Student: A tryptophan on one of the target's strands lies against a proline and a methionine of the binder. The target is a DUF3310 domain-containing protein from Staphylococcus, and the minibinder has 87 residues.

Target: MRISDLKRNDVIRIFGLEKPTSSLAIVEKTEGINKFNGIYFWAEVETEDGRTILIDDSWDFEKVNEPFTRKVDMQEERDVVNKPKHYTYGDIEVIDYIEQVTKNYKPELAFAIGNAIKYISRANHKNGKEDLDKARWYLERAFEKWED

Starting binder: SRRERAVERAAAWLIRAARLFARLGLLDDDGRQFLADEGREMLLESGEFDDVEVRVFPNAQNPNVVRVPIRADGEPADMEVIDLTEQ

Structure prediction before any mutation:
Amino acid sequence: MRISDLKRNDVIRIFGLEKPTSSLAIVEKTEGINKFNGIYFWAEVETEDGRTILIDDSWDFEKVNEPFTRKVDMQEERDVVNKPKHYTYGDIEVIDYIEQVTKNYKPELAFAIGNAIKYISRANHKNGKEDLDKARWYLERAFEKWED
Amino acid sequence: SRRERAVERAAAWLIRAARLFARLGLLDDDGRQFLADEGREMLLESGEFDDVEVRVFPNAQNPNVVRVPIRADGEPADMEVIDLTEQ
Repeated sequence: MRISDLKRNDVIRIFGLEKPTSSLAIVEKTEGINKFNGIYFWAEVETEDGRTILIDDSWDFEKVNEPFTRKVDMQEERDVVNKPKHYTYGDIEVIDYIEQVTKNYKPELAFAIGNAIKYISRANHKNGKEDLDKARWYLERAFEKWED
Repeated sequence: SRRERAVERAAAWLIRAARLFARLGLLDDDGRQFLADEGREMLLESGEFDDVEVRVFPNAQNPNVVRVPIRADGEPADMEVIDLTEQ
């Protein structure tokens, strides 16, 4: 069965997922784009545990006639989905900076330092003090893990 | 076109950033969201789009791959299938 045979609200069974041998999912949407020497089709599906995953024609699935209850209630996006205008200045430079700084750190330190830089760089134009607080937390993690 | 070039620039950045985050162990749920947000903001700041959605999906069948659908103005604009083990 192919993705192009699916439509929104189709219920499918997916085989070979890591934890159960099969899983029910409901199709949220299907899309396609001209790429990879053809049309690449994919579907966004909600699994029984409420996660959204992406499948394509390389996946083993079948359409089934079974009931499915979405875990996404009638709840819209949060009442306070605050998506402020994002003015990201030098985002490409931030990732290059993270790469340069973390290149020679041990993995656990690189993780903490990389996250700290990420949140510092975004605080002024995204979540303000909340991002600063996250950056502090990761710096404290780096400090705790530092070995002399 | 200018729109296509903007998407190509964001896609190139996302590929490089996803591979970096994977090497650093930063590509957990939080890291994938960070990359999605930055990619979205790159596209919005290009001035070519009114509405952009970028998502970074782990692949349950292959942990070395993420897929990045990009939507702009209600339509699919790109899909990147990223091998996290390449440079």

Tutor: That tryptophan is the target's W42. Every structure and outcome here is a model's prediction, with no experiment behind it. We compare each mutant with the incumbent, the best design so far.

Student: Do E to K at position 45 and M to A at position 79 make the binder stickier?

Tutor: No, far less sticky, by prediction, and no reliable pose emerges. The binder's helical E45 lay against the target's Y87, while its strand residue M79 covered the target's Y40 and W42. Alanine probably leaves those rings bare, but the charge reversal could also matter.

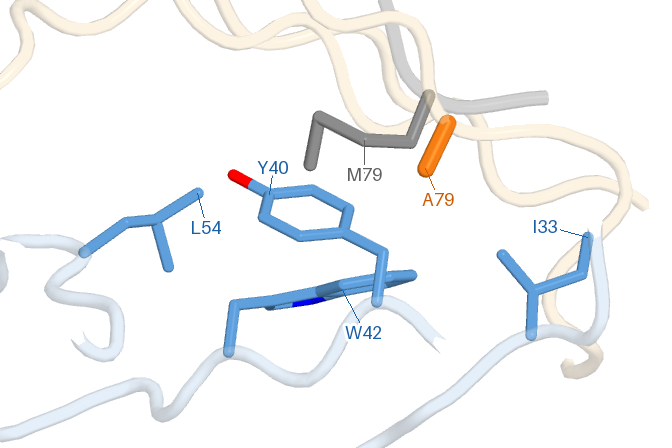
M to A at position 79 near I33, Y40, W42 and L54, with the old side chain gray, the new one orange and target residues blue. In every panel, a dashed line is a polar contact in that particular model; only those that persist from model to model count as bonds in the text.

Student: If we swap in L to I at position 20 and F to M at position 21, does the binder hold on differently?

Tutor: Not really; the predicted hold is about the same. Both first-helix positions still meet the target's I95, and position 20 also keeps the target's E99. This patch seems to tolerate different greasy shapes.

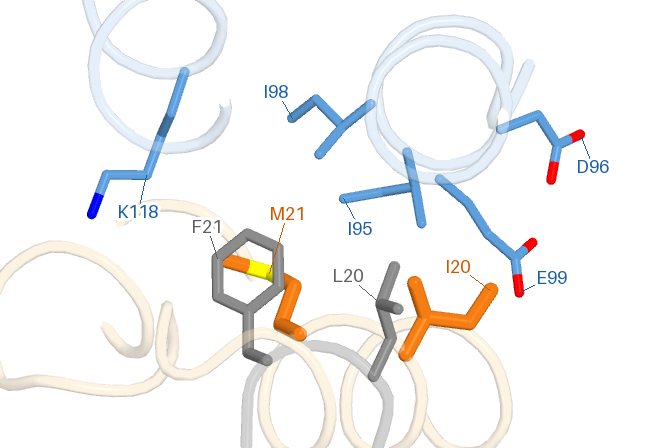
L to I at position 20 and F to M at position 21, near the target's I95, E99 and K118.

Student: With Q to M at position 61, would binding suffer?

Tutor: Yes, predicted binding suffers badly. The binder's loop residue Q61 rested against the target's W59, and the mutant has no dependable placement. Methionine is similar in length, so the polar amide may matter, although that contact doesn't show why.

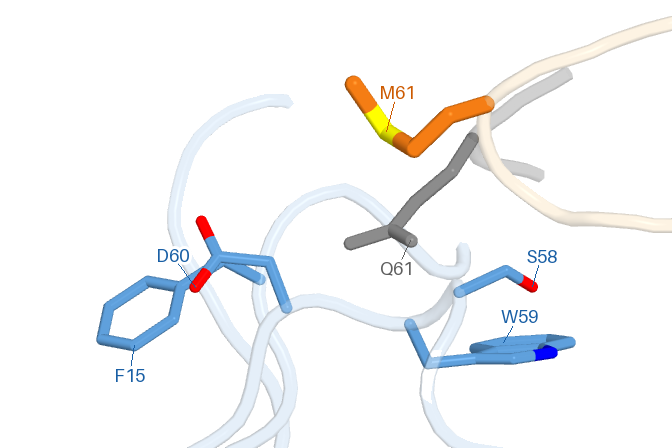
Q to M at position 61, near the target's F15, S58 and W59.

Student: Is the binder improved by D to L at position 37 and F to L at position 57?

Tutor: It appears not; modelled binding worsens sharply, leaving the pose uncertain. The binder's helical D37 formed a salt bridge with the target's K126, and its strand residue F57 spanned the target's E44, I53 and L54. Losing either the charge or the broad ring could be responsible.

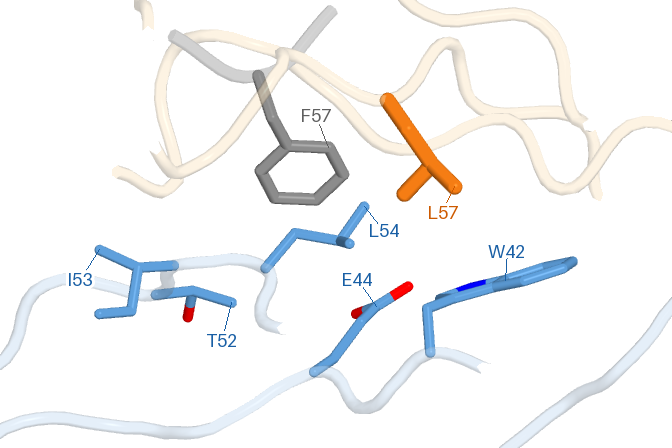
F to L at position 57, overlaid on the earlier pose, near the target's E44, I53 and L54.

Student: Would you expect R to Y at position 71 to loosen the hold?

Tutor: No, it tightens the predicted hold. On the binder's second strand, R71 paired with the target's E31 but sat near the target's equally positive K29. Tyrosine lies against K29, E31 and W42 and hydrogen-bonds to W42 and E44, all on the target. A neutral ring with a polar tip plausibly suits these mixed charges. This mutant becomes the incumbent.

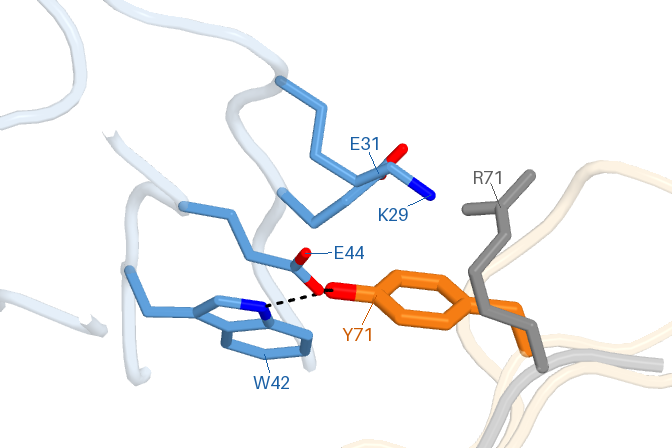
R to Y at position 71, near the target's K29, E31, W42 and E44.

Student: Do Y to V at position 71 and M to G at position 79 improve binding?

Tutor: No, computed binding is much worse, with no trustworthy pose. Valine lacks the tyrosine's reach and hydroxyl, and glycine has no side chain to cover the target's Y40 and W42. Both replacements withdraw support from W42, so I can't divide the blame.

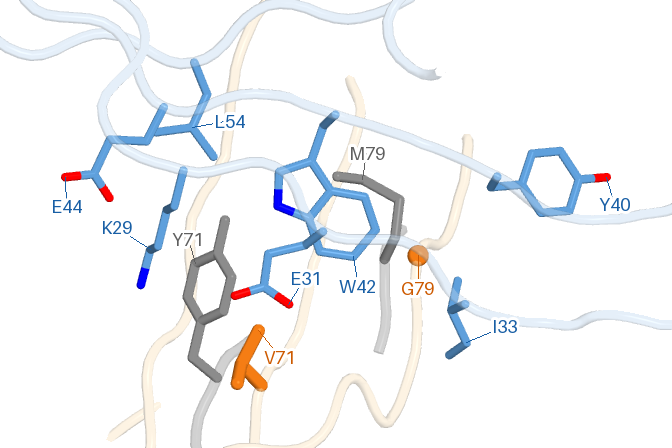
Y to V at position 71 and M to G at position 79, near the target's E31, Y40 and W42.

Student: Do E to Q at position 53 and E to K at position 80 make it stickier?

Tutor: No, it is predicted to be far less sticky, and its placement is unresolved. These strand glutamates formed salt bridges with the target's K29 and K35, respectively. Both charges go, and the new lysine might repel K35, though neither effect is isolated.

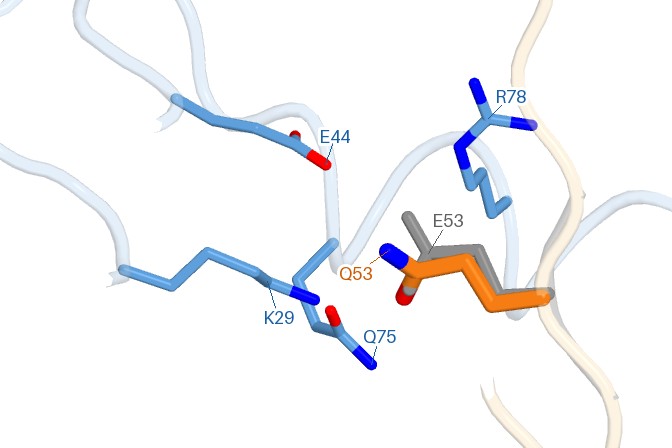
E to Q at position 53, overlaid on the earlier pose, near the target's K29 and E44.

Student: If we swap in A to G at position 77, does the hold change?

Tutor: Yes, the modelled binder loses much of its hold and has no settled pose. Its A77 only grazed the target's I33, which hardly explains that. Glycine's flexibility may disturb the binder's third strand.

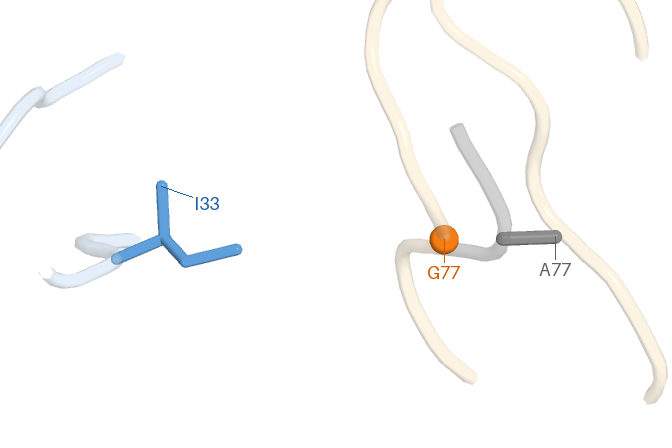
A to G at position 77, beside the target's I33.

Student: Would binding suffer with Y to D at position 71?

Tutor: Yes, severely in the prediction, which gives no convincing pose. Aspartate gives up the ring that met the target's W42 and would put a negative charge near the target's E31 and E44. Lost packing and repulsion probably both contribute.

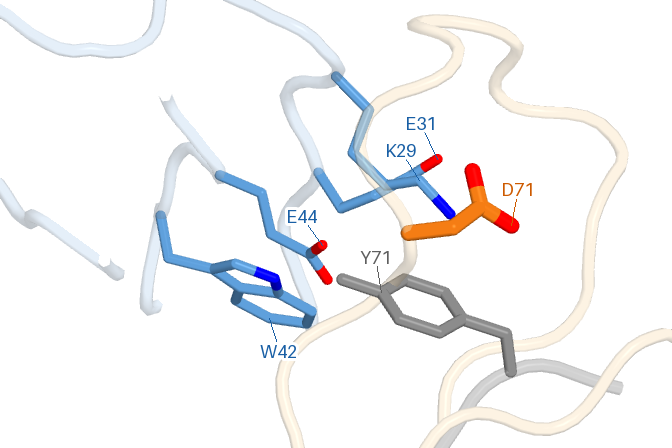
Y to D at position 71, overlaid on the earlier pose, near the target's K29, E31, W42 and E44.

Student: Is it improved by L to A at position 20 and R to Q at position 67?

Tutor: It appears not; predicted binding hardly changes. The binder's A20 still reaches the target's I95 and E99. On the second strand, glutamine gives up the arginine's salt bridge to the target's D56 and its hydrogen bond to the target's L54 backbone. It stays against L54 and hydrogen-bonds to the target's Y40, perhaps compensating.

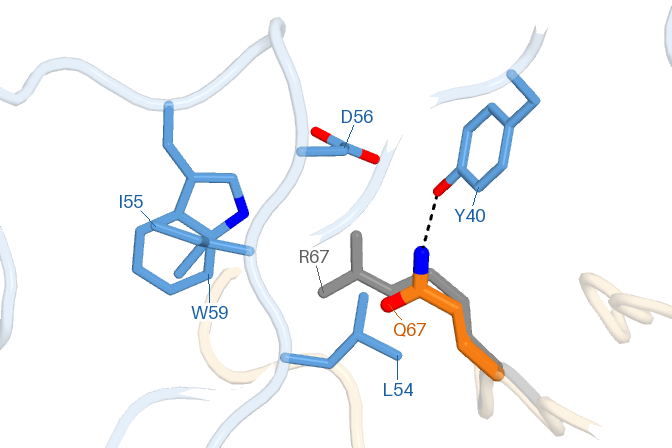
R to Q at position 67, near the target's Y40, L54 and D56.

Student: Would you expect A to F at position 77 to loosen the hold?

Tutor: Yes, the computed hold loosens. Despite its bulk, phenylalanine only skims the target's I33, as alanine did, and the binder's E53 loses its salt bridge with the target's K29. The ring may nudge the strands without earning useful contact.

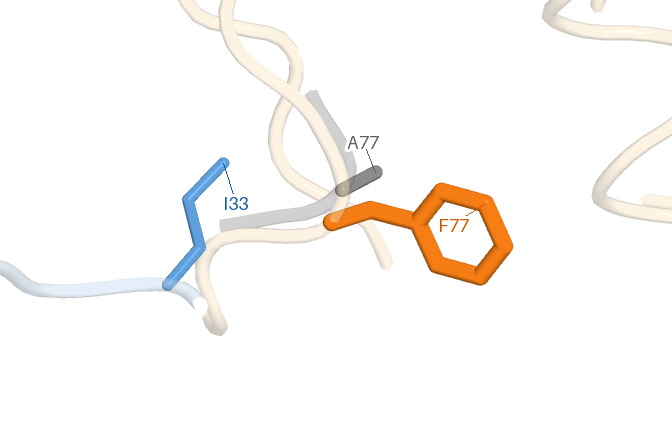
A to F at position 77, beside the target's I33.

Student: Do L to R at position 24 and R to H at position 55 improve binding?

Tutor: No, predicted binding is far worse, with the pose in doubt. The binder's helical L24 brushed the target's I98, T102, A110 and F111, a mostly nonpolar setting for a new charge. Its strand residue R55 paired with the target's E44, which the shorter, usually neutral histidine may not manage. Either could hurt.

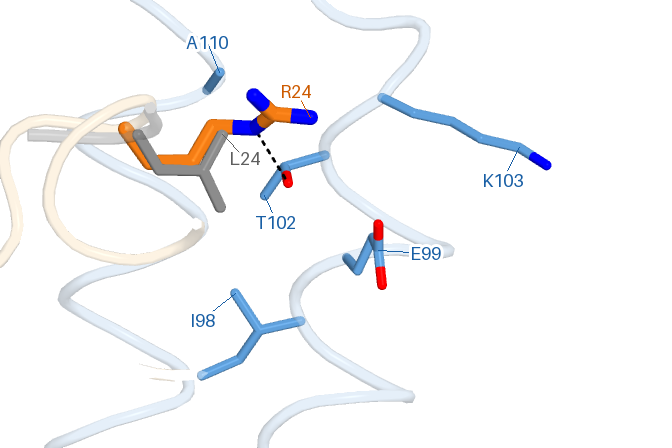
L to R at position 24, near the target's I98, T102 and A110.

Student: Do M to W at position 79 and E to D at position 80 make it stickier?

Tutor: No, much less sticky as modelled, and no clear arrangement forms. Rigid tryptophan may not fit where methionine lay against the target's Y40 and W42. Aspartate keeps the charge but might fall short of the target's K35.

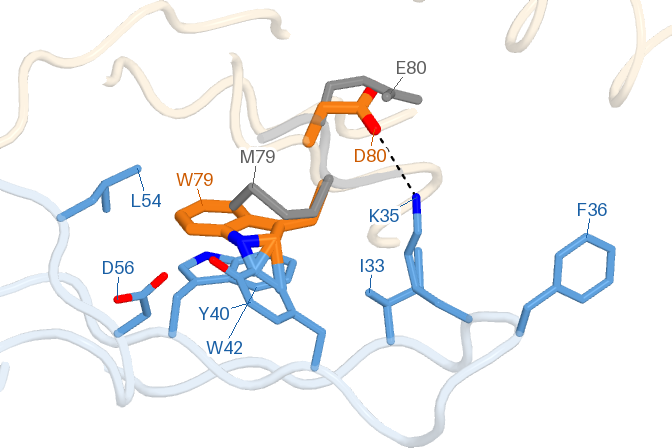
M to W at position 79 and E to D at position 80, near the target's K35, Y40 and W42.

Student: If we swap in D to N at position 30, does it hold on differently?

Tutor: Not really; the expected hold is much as before. On the binder's second helix, D30 formed salt bridges with the target's R122 and K134, whereas asparagine rests against the target's Y89. Those bridges therefore look dispensable.

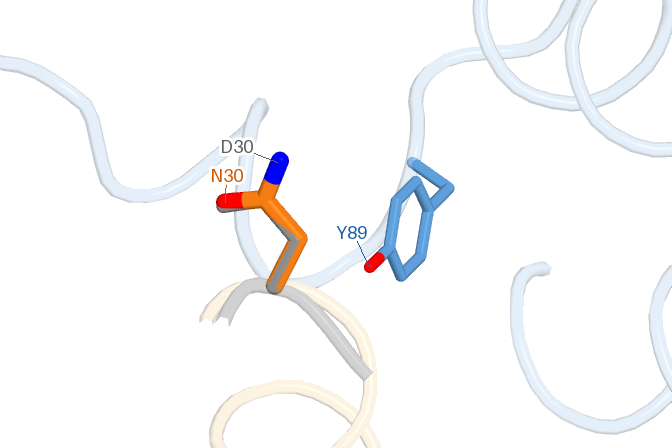
D to N at position 30 near the target's Y89, with the old binder overlaid on the new pose.

Student: With D to I at position 37 and V to W at position 81, would binding suffer?

Tutor: Yes, greatly, says the prediction, which offers no firm pose. In the incumbent, D37 makes only glancing contact with the target's Y87, while V81, on the third strand, meets the target's F36. Tryptophan might crowd that spot, or isoleucine might unsettle the helix; the contacts don't decide it.

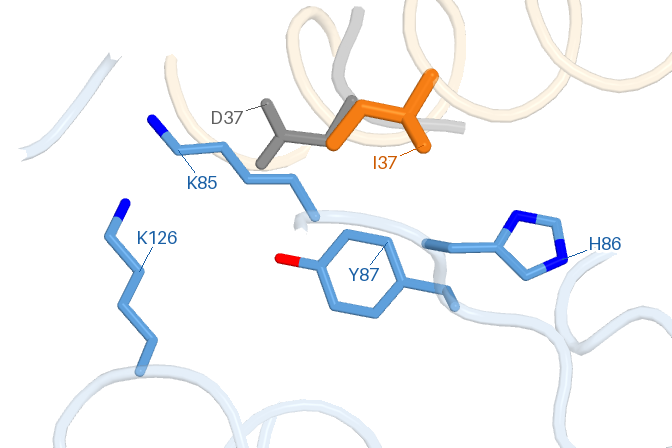
D to I at position 37, near the target's H86, Y87 and K126.

Student: Is the binder improved by F to V at position 57?

Tutor: It appears not; predicted binding falls steeply and the placement becomes unreliable. The binder's F57 stretched across the target's E44, T52, I53 and L54. Valine is also hydrophobic, so size and shape seem to matter, consistent with the earlier mutant carrying leucine here.

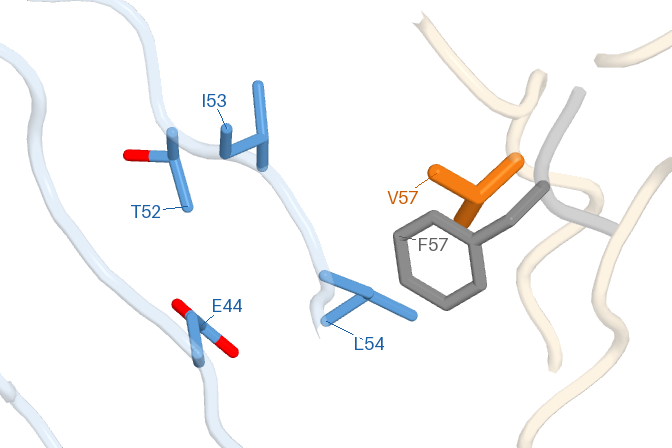
F to V at position 57, near the target's E44, T52, I53 and L54.

Student: Would you expect E to R at position 41 and R to Y at position 67 to loosen the hold?

Tutor: No, the predicted hold is much tighter. The binder's helical E41 touched the target's H86, while R41 finds no lasting partner. Replacing the arginine that paired with the target's D56, Y67 lies against the target's L54 and D56 and hydrogen-bonds to its W59.

The pose also shifts: the binder's W13, A17 and L20 leave the target's I95, while its F21 and L26 gain the target's F111 and Y138, respectively. Tyrosine's mix of packing and hydrogen bonding is a plausible cause, but neither replacement is isolated. Both enter the new incumbent.

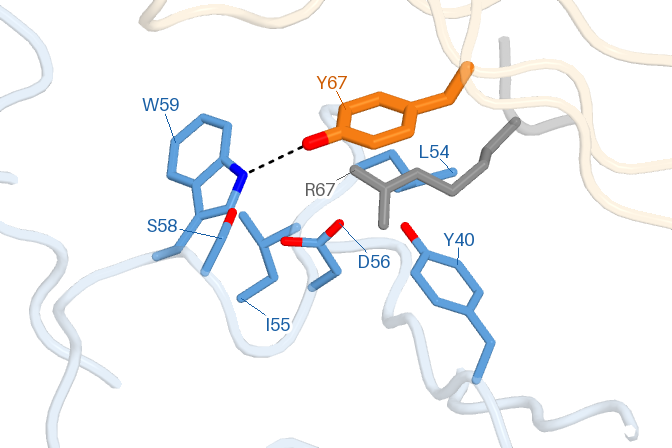
R to Y at position 67, near the target's L54, D56 and W59.

Student: Do N to H at position 59 and A to V at position 72 improve binding?

Tutor: Yes, computed binding improves. In the binder's loop, N59 only grazed the target's W59, whereas histidine settles against it, as flat rings often do. The binder's Q61 also gains a hydrogen bond to the target's G16 backbone. Strand position 72 has no persistent target contact before or after, though valine could help indirectly. This is now the incumbent.

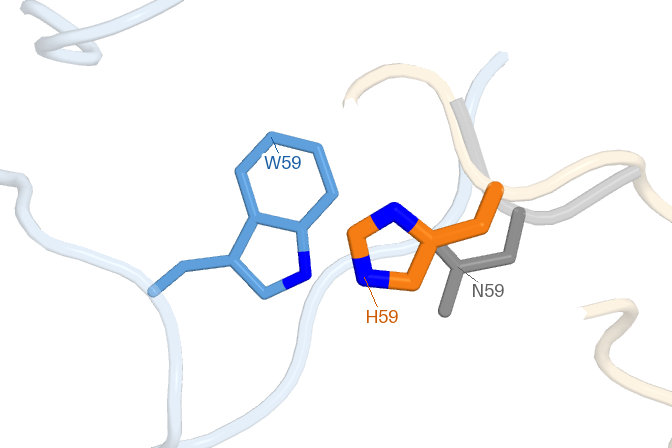
N to H at position 59, beside the target's W59.

Student: Do L to V at position 26 and R to L at position 41 make it stickier?

Tutor: No, less sticky in the model. The binder's loop residue L26 nestled among the target's F111, W137 and Y138; valine meets the target's N115 instead. The binder's L41 picks up the target's Y89, but the pose shifts and the binder's F21 and F34 both leave the target's F111. Losing that aromatic cluster probably costs the hold, whichever replacement drives the shift.

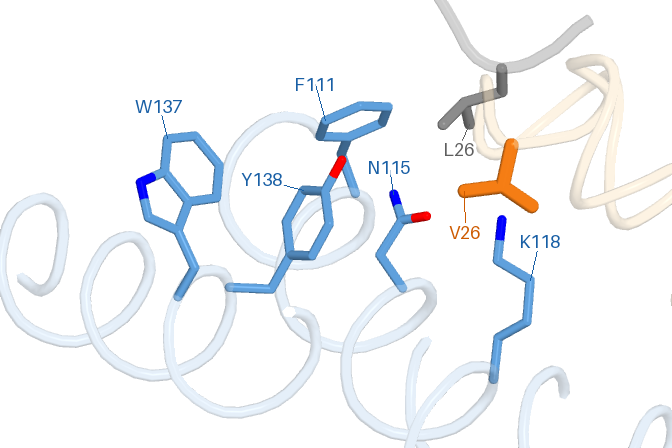
L to V at position 26, near the target's F111, N115, W137 and Y138.

Student: Which design is best overall?

Tutor: The incumbent, predicted to bind far better than the start, with a confidently modelled interface. It carries E to R at position 41, N to H at position 59, R to Y at positions 67 and 71, and A to V at position 72.

Final binder: SRRERAVERAAAWLIRAARLFARLGLLDDDGRQFLADEGRRMLLESGEFDDVEVRVFPHAQNPNVVYVPIYVDGEPADMEVIDLTEQ

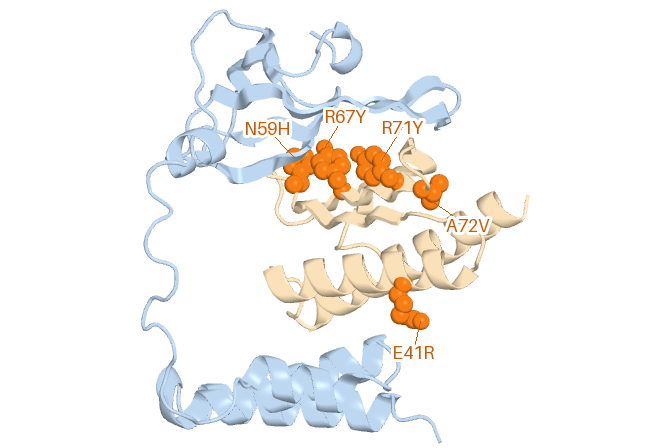
The final complex, with the target pale blue, the binder pale orange and side chains that differ from the start as orange spheres.

Student: What does this target want from a binder?

Tutor: The predictions favor rings against its strands and adjoining loops: the binder's Y71 by the target's K29, E31 and W42, and F57 over the target's E44, T52 and L54. Around the target's W59, they favor the binder's Y67, H59 and polar Q61, though the first two arrive with other replacements.

They also favor keeping the binder's P69 and flexible M79 against the target's W42, its nonpolar F21, L26 and F34 against the target's F111, and its salt bridges from R55 to the target's E44 and from D78 and E80 to the target's K35. That evidence comes only from contacts and paired replacements.

In the binder, they argue against aspartate at 71, valine at 57, methionine at 61, and glycine or phenylalanine at 77. Positions 20 and 30 look more forgiving, at least in the earlier pose.